The target is a cyclic diguanosine monophosphate-binding protein from Motilimonas.

Target sequence: MSESERRKFSRILYQATAHLVAGEQHWSTNLLDLSLKGALVETPTDWPSEAPSSLQLQFKLGDSDIELNLAVAMCHQHKDHLGLKNISTDIETASHLKRLVQLNIGDESLLNREIDELTHHNQS

Starting binder: LPRRLIVTFTEYGVYAVQRLNNGNFIFYFGDDNLDFEQSEDEYPSREEAEEAAEIAVRALDEYLRR

All structures and binding effects here are computed, and it would take experiments to confirm them.

The first candidate puts leucine in place of the binder's Phe9 and is predicted to impair binding. Phe9 sits on the binder's first strand, with its ring against target Asn86, Ile87, Ser88 and Thr89. Leucine keeps the backbone hydrogen bond to Ile87, but its packing shrinks to Asn86. The smaller side chain probably cannot cover this stretch of target strand as a broad aromatic ring does, and Phe9 stays.

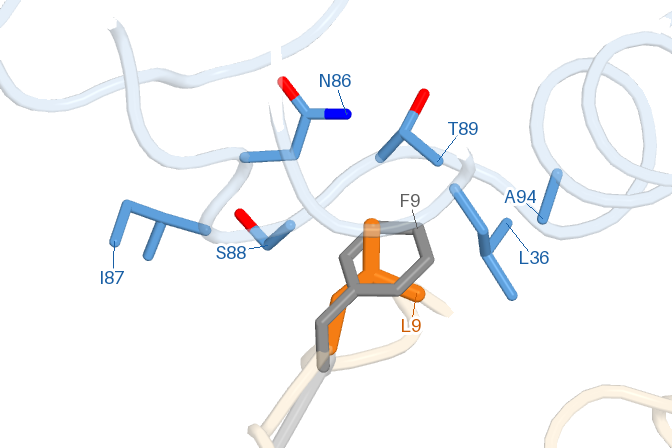
Leucine in place of Phe9, with the old side chain gray, the new one orange and target residues, including Asn86, Ile87, Ser88 and Thr89, blue. These views use one predicted model apiece and draw its polar contacts as dashes; some don't hold up in repeat predictions, and the text doesn't count them.

Glutamate in place of Leu64, together with lysine in place of Arg65, is expected to leave affinity about the same. Both positions lie on the binder's helix, and neither makes lasting contact with the target before or after, which may be why even a new negative charge is tolerated. Neither substitution is kept.

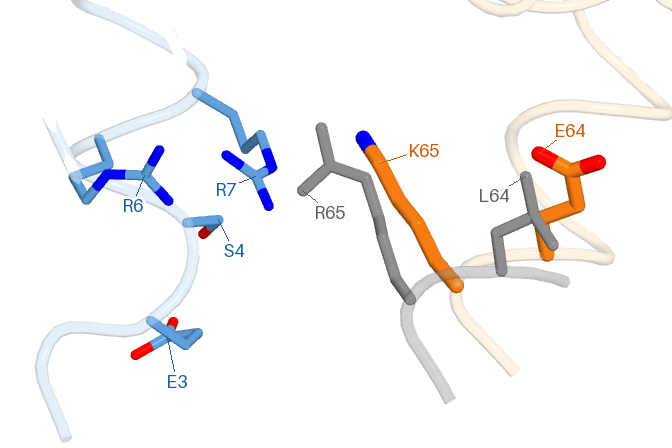
Glutamate in place of Leu64 and lysine in place of Arg65, with target Glu3, Ser4, Arg6 and Arg7.

Aspartate in place of the binder's Arg3 is expected to reduce affinity. The arginine, in the loop before the first strand, forms a salt bridge with target Glu92. Aspartate is shorter, carries the same charge as Glu92 and finds no stable partner. Elsewhere, binder Asn33 loses its backbone hydrogen bond to target Lys98. The broken charge pair is a likely cause, and the substitution is dropped.

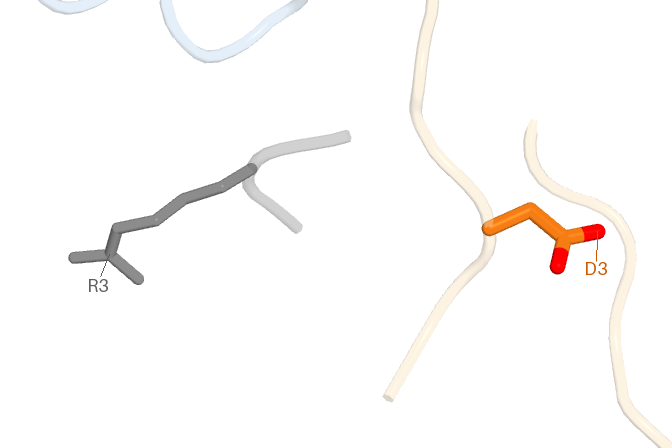
Aspartate in place of Arg3, with the old binder laid onto the new pose.

With tyrosine in place of the binder's Glu11, predicted binding is essentially unchanged. This loop residue just past the first strand only grazes target Lys37 as glutamate, while as tyrosine it makes a backbone hydrogen bond to it. The ring itself gains no packing, so it seems to add little. Glu11 stays.

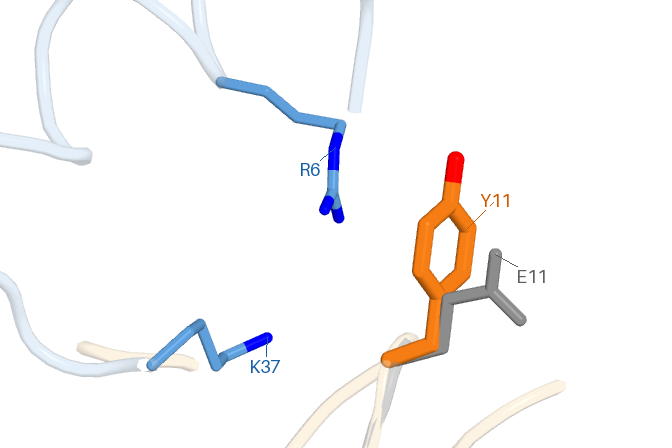
Tyrosine in place of Glu11, with target Arg6 and Lys37.

Aspartate in place of the same Glu11 is also expected to neither help nor hurt. It makes the backbone hydrogen bond to target Lys37 and adds a salt bridge with target Lys85. Surface charge pairs often do little more than repay the cost of shedding water, which could be the case here. The starting binder remains the best design so far.

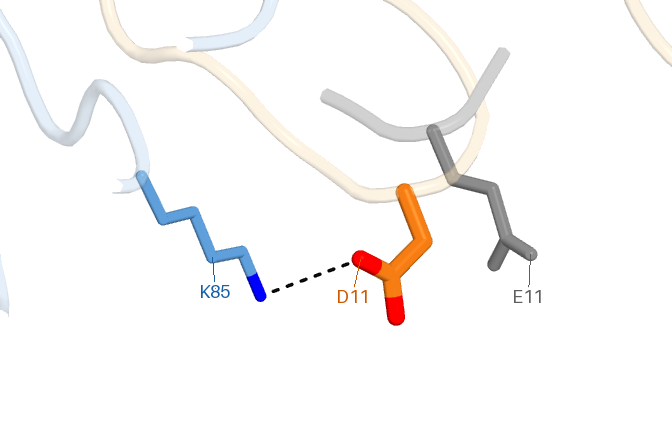
Aspartate in place of Glu11, with target Lys85.

Alanine in place of Thr10, on the binder's first strand, makes no appreciable difference to predicted affinity. Either residue merely brushes target Lys37, suggesting that the threonine hydroxyl does little at this interface. The alanine is not carried forward.

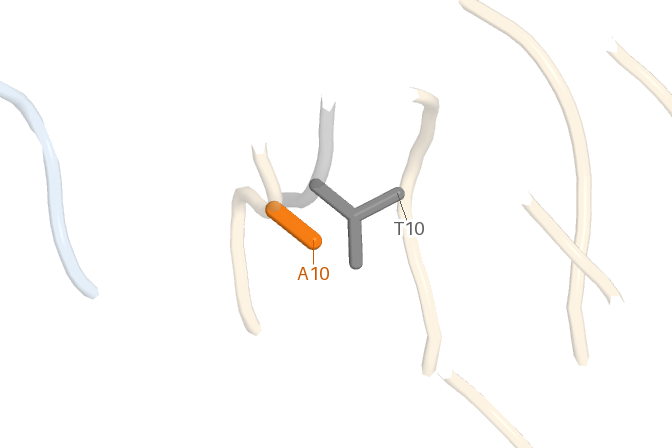
Alanine in place of the binder's Thr10.

Combining valine in place of Leu5 with glutamine in place of Arg65 gives a predicted loss. Binder position 5, just ahead of the first strand, keeps its main-chain hydrogen bond with target Ile91, and position 65 has no persistent contact in either form. The contacts don't explain the result, and both substitutions are discarded.

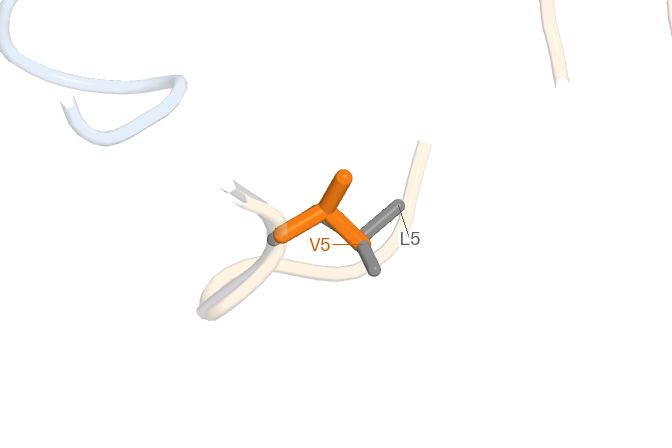
Valine in place of the binder's Leu5.

Tryptophan in place of Leu5, paired with leucine in place of Thr8, is expected to reduce affinity sharply. Beforehand, binder Leu5 bonds to the backbone of target Ile91, and Thr8 on the first strand lightly touches target Ile87 and Ser88. The candidate cannot be placed reliably on the target, so its contacts are unknown. A bulky indole might disturb the strand pairing, as might losing a strand-favoring threonine, but the effects cannot be separated. Neither is kept.

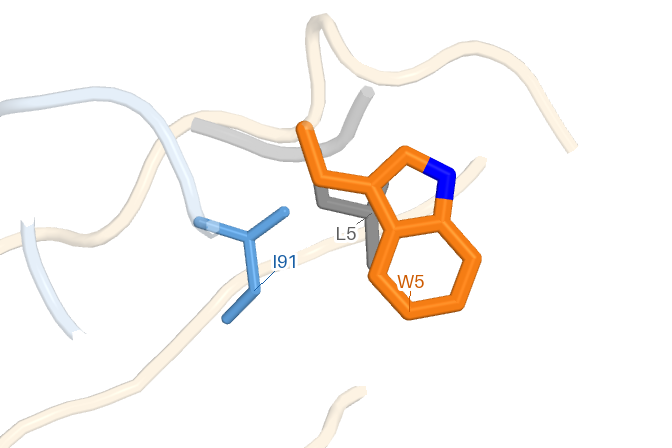
Tryptophan in place of Leu5, with target Ile91.

On its own, glutamine in place of the binder's Arg65 leaves predicted binding about level. The glutamine makes only glancing contact with target Arg6 and is not retained. It does clarify the earlier pairing with valine at position 5: since glutamine alone is neutral, valine is the likelier source of that loss.

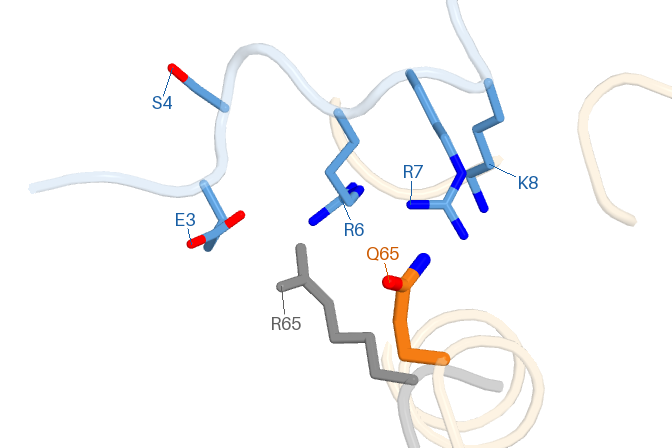
Glutamine in place of Arg65, with target Glu3, Ser4, Arg6, Arg7 and Lys8.

Glycine in place of Arg4, together with glutamate in place of Gln38, is predicted to improve binding. Neither of these binder loop positions holds on to the target beforehand. Afterward, Gly4 just reaches target Ile91 and Glu38 still has no partner. The clearer changes are at target Lys98, which gains a backbone hydrogen bond with binder Leu34 and a salt bridge with binder Asp35. Glycine's flexibility or the more negative overall charge may let the loops settle differently, but neither substitution can be credited alone. Both go forward in the best design so far.

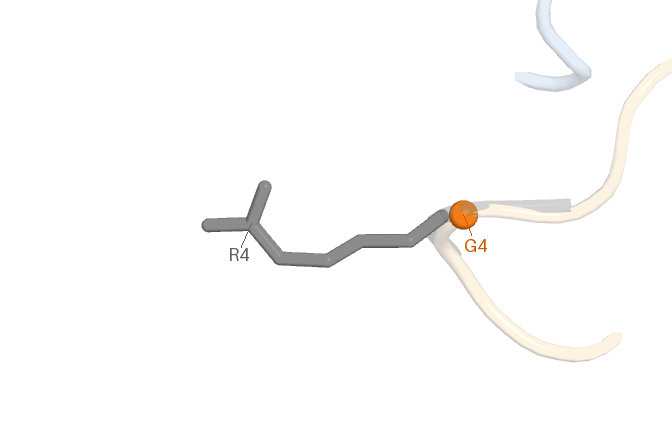
Glycine in place of the binder's Arg4.

Histidine in place of Val7 plus leucine in place of Phe9 brings a large predicted loss. These first-strand binder residues pair with the backbones of target Thr89 and Ile87, respectively, and Val7 also nestles against target Ile91 and Ala94. With both replaced, no dependable bound arrangement emerges. Leucine at position 9 is already unfavorable alone, and a larger, polar histidine plausibly suits the nonpolar patch poorly too. The pair is rejected.

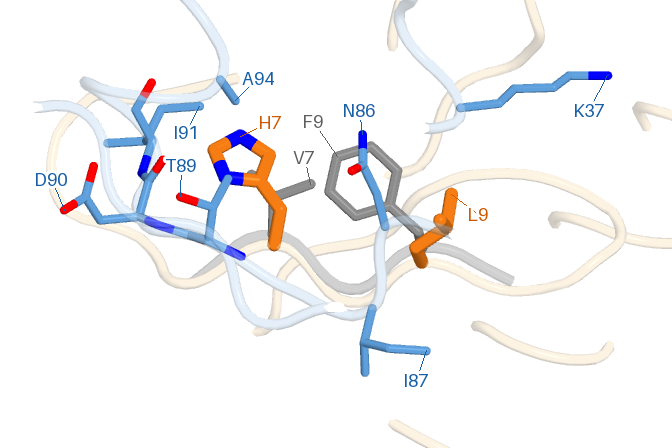
Histidine in place of Val7 and leucine in place of Phe9, laid onto the earlier design's pose, with target residues including Ile87, Thr89, Ile91 and Ala94.

Isoleucine in place of the binder's Leu5 is expected to enhance affinity. The backbone hydrogen bond with target Ile91 remains, and the side chain now rests against that residue as well. Binder Phe9 gains packing with target Leu36, and binder Thr10 a backbone hydrogen bond to target Lys37. In exchange, binder Val7 lets go of target Ala94, and the newly acquired bonds to target Lys98 disappear.

Branching near the backbone cannot be the whole explanation, because valine shares that feature and appears to hurt. Isoleucine may combine that shape with enough length to reach Ile91. This candidate becomes the best design so far.

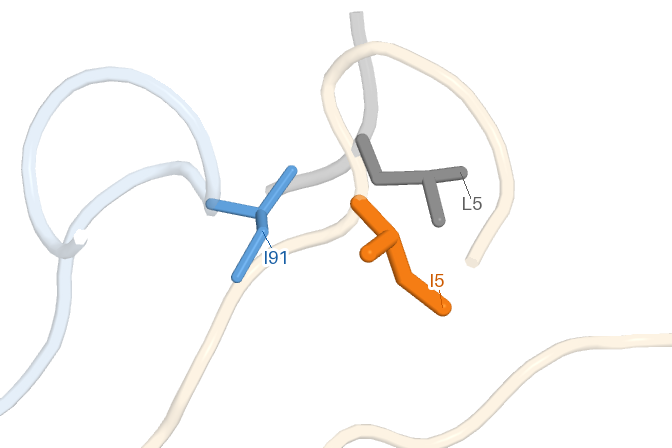
Isoleucine in place of Leu5, with target Ile91.

A candidate with tyrosine in place of Glu11 and arginine in place of Gly13 is predicted to impair binding severely. Binder position 11 now has a backbone hydrogen bond to target Lys37, which tyrosine preserves. Gly13, on the binder's second strand, skims Lys37, whereas arginine makes no lasting contact. Binder Thr10 loses its bond to Lys37, although Val7 gains packing with target Thr89. Tyrosine was neutral in the starting binder, so suspicion falls on arginine's bulk and positive charge near a lysine, though it is not tested alone. Both are dropped.

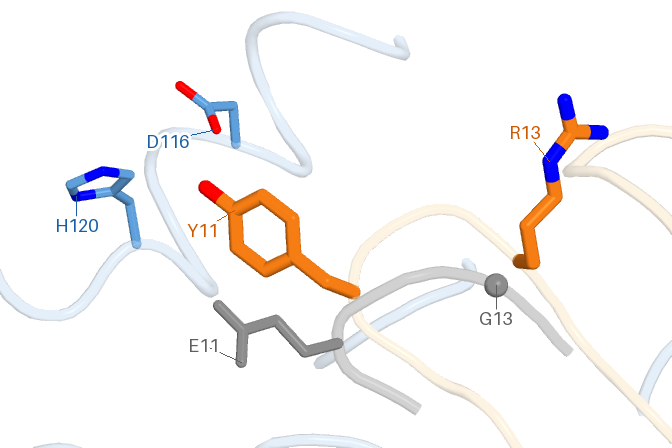
Tyrosine in place of Glu11 and arginine in place of Gly13, with the old binder laid onto the new pose and target Asp116 and His120 shown.

Glutamine in place of Glu11, along with valine in place of Phe36, is expected to hurt a great deal. Binder position 11 slips from a backbone hydrogen bond to faint contact with target Lys37. Phe36, in a binder loop, leans on target Ile91, which valine fails to do, and binder Phe9 also loses target Leu36. Other replacements of Glu11 were tolerated in the starting binder, so the missing ring is the more plausible cause, but the pair cannot prove it. Neither is adopted.

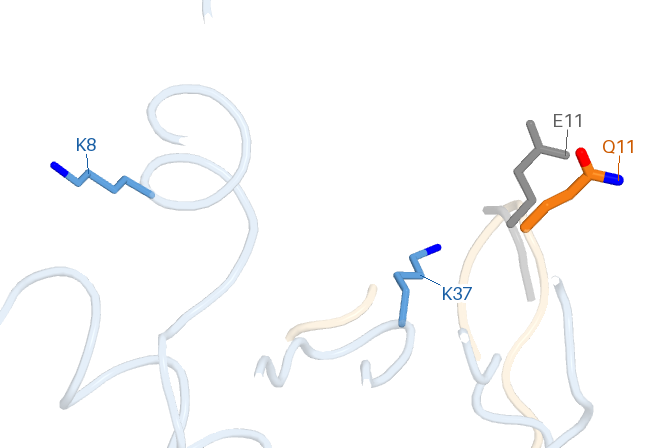
Glutamine in place of Glu11, with target Lys8 and Lys37.

Putting leucine in place of Ile5 and aspartate in place of Arg65 produces a large predicted loss. Binder position 5 gives up its packing with target Ile91, and Phe9 its contact with target Leu36. Binder Val7 and Asp35 regain target Ala94 and Lys98, respectively, and the like-charge approach of binder Arg65 to target Arg7 is removed, yet these do not compensate. Undoing the isoleucine probably explains part of the loss, while aspartate's share is unknown. Ile5 and Arg65 stay.

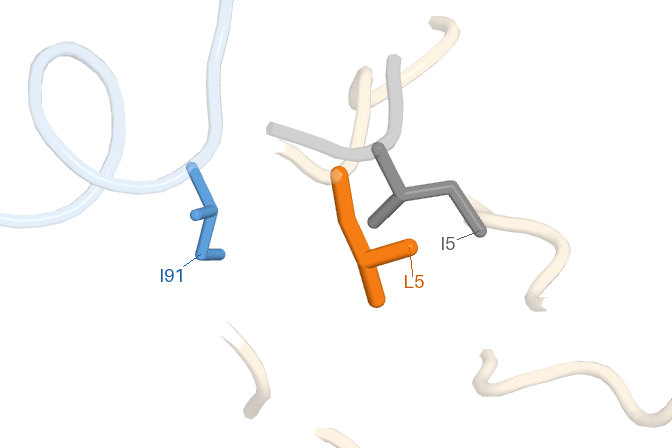
Leucine in place of Ile5, with target Ile91.

Isoleucine in place of the binder's Leu34 is expected to reduce affinity. This loop leucine lies against Ala94 and Lys98 on a target helix. Isoleucine keeps Lys98 and adds a backbone hydrogen bond to it, but loses Ala94. Other contacts shuffle: binder Val7, Asp32 and Asp35 gain interactions, while Phe9 loses target Leu36 and binder Thr10 and Asn33 lose backbone hydrogen bonds. Moving the branch toward the backbone seems to spoil the fit here, so Leu34 is retained.

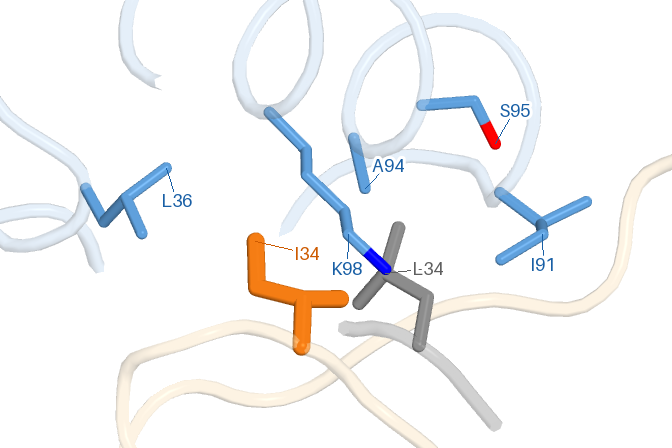
Isoleucine in place of Leu34, with target Leu36, Ile91, Ala94, Ser95 and Lys98.

Isoleucine in place of Leu64 has little predicted effect. Neither residue engages the target steadily from this spot on the binder's helix, so the change in shape probably goes unfelt at the interface. Leu64 stays.

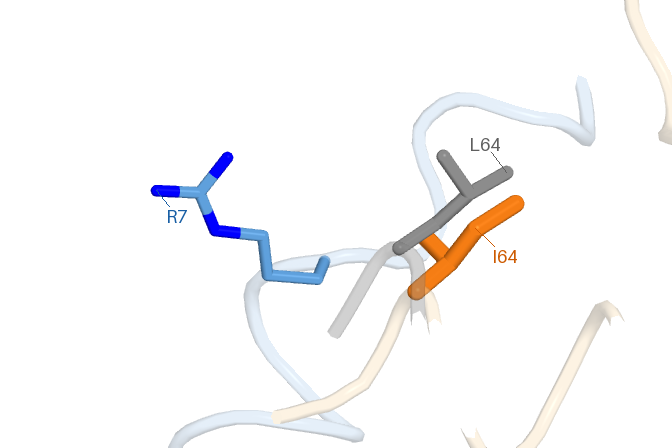
Isoleucine in place of Leu64, with target Arg7.

The best design overall has glycine in place of Arg4, isoleucine in place of Leu5 and glutamate in place of Gln38. It represents a large predicted gain over the start, and its interface is modelled with confidence.

Final binder: LPRGIIVTFTEYGVYAVQRLNNGNFIFYFGDDNLDFEESEDEYPSREEAEEAAEIAVRALDEYLRR

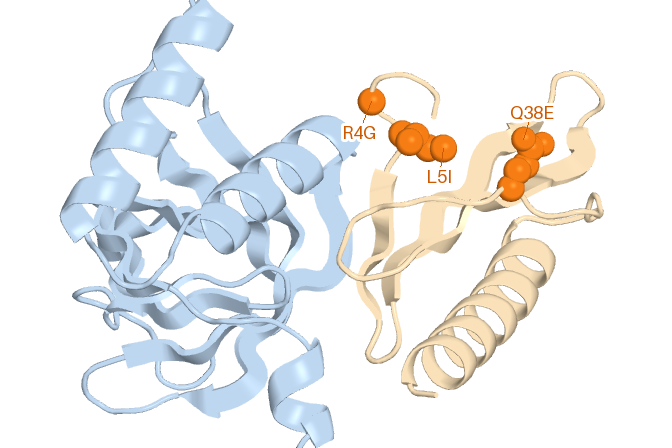
The whole final complex, with the target pale blue, the binder pale orange and the side chains that differ from the start as orange spheres.

The predictions favor a binder that pairs its backbone with the target's, joining binder positions 5, 7 and 9 to target Ile91, Thr89 and Ile87, and covers that pairing with well-fitted nonpolar side chains. That means isoleucine at position 5, a compact valine at 7 and an aromatic ring at 9, with the untested Ile6 lying against target Thr89 and Asp90. Binder Leu1 and Phe36 complete the cluster around target Ile91, and leucine is preferred to isoleucine at position 34, against target Ala94 and Lys98.

Around this core, the favored design keeps Arg3 over aspartate, carries Gly4 and Glu38 together, and makes backbone hydrogen bonds to target Lys37, Glu92 and Lys98. The single substitutions at binder positions 10, 11, 64 and 65 offer no predicted advantage. The predictions argue against shrinking Phe9 and, less certainly because the evidence comes from paired substitutions, against shrinking Phe36 or placing valine or tryptophan at 5, histidine at 7 or arginine at 13.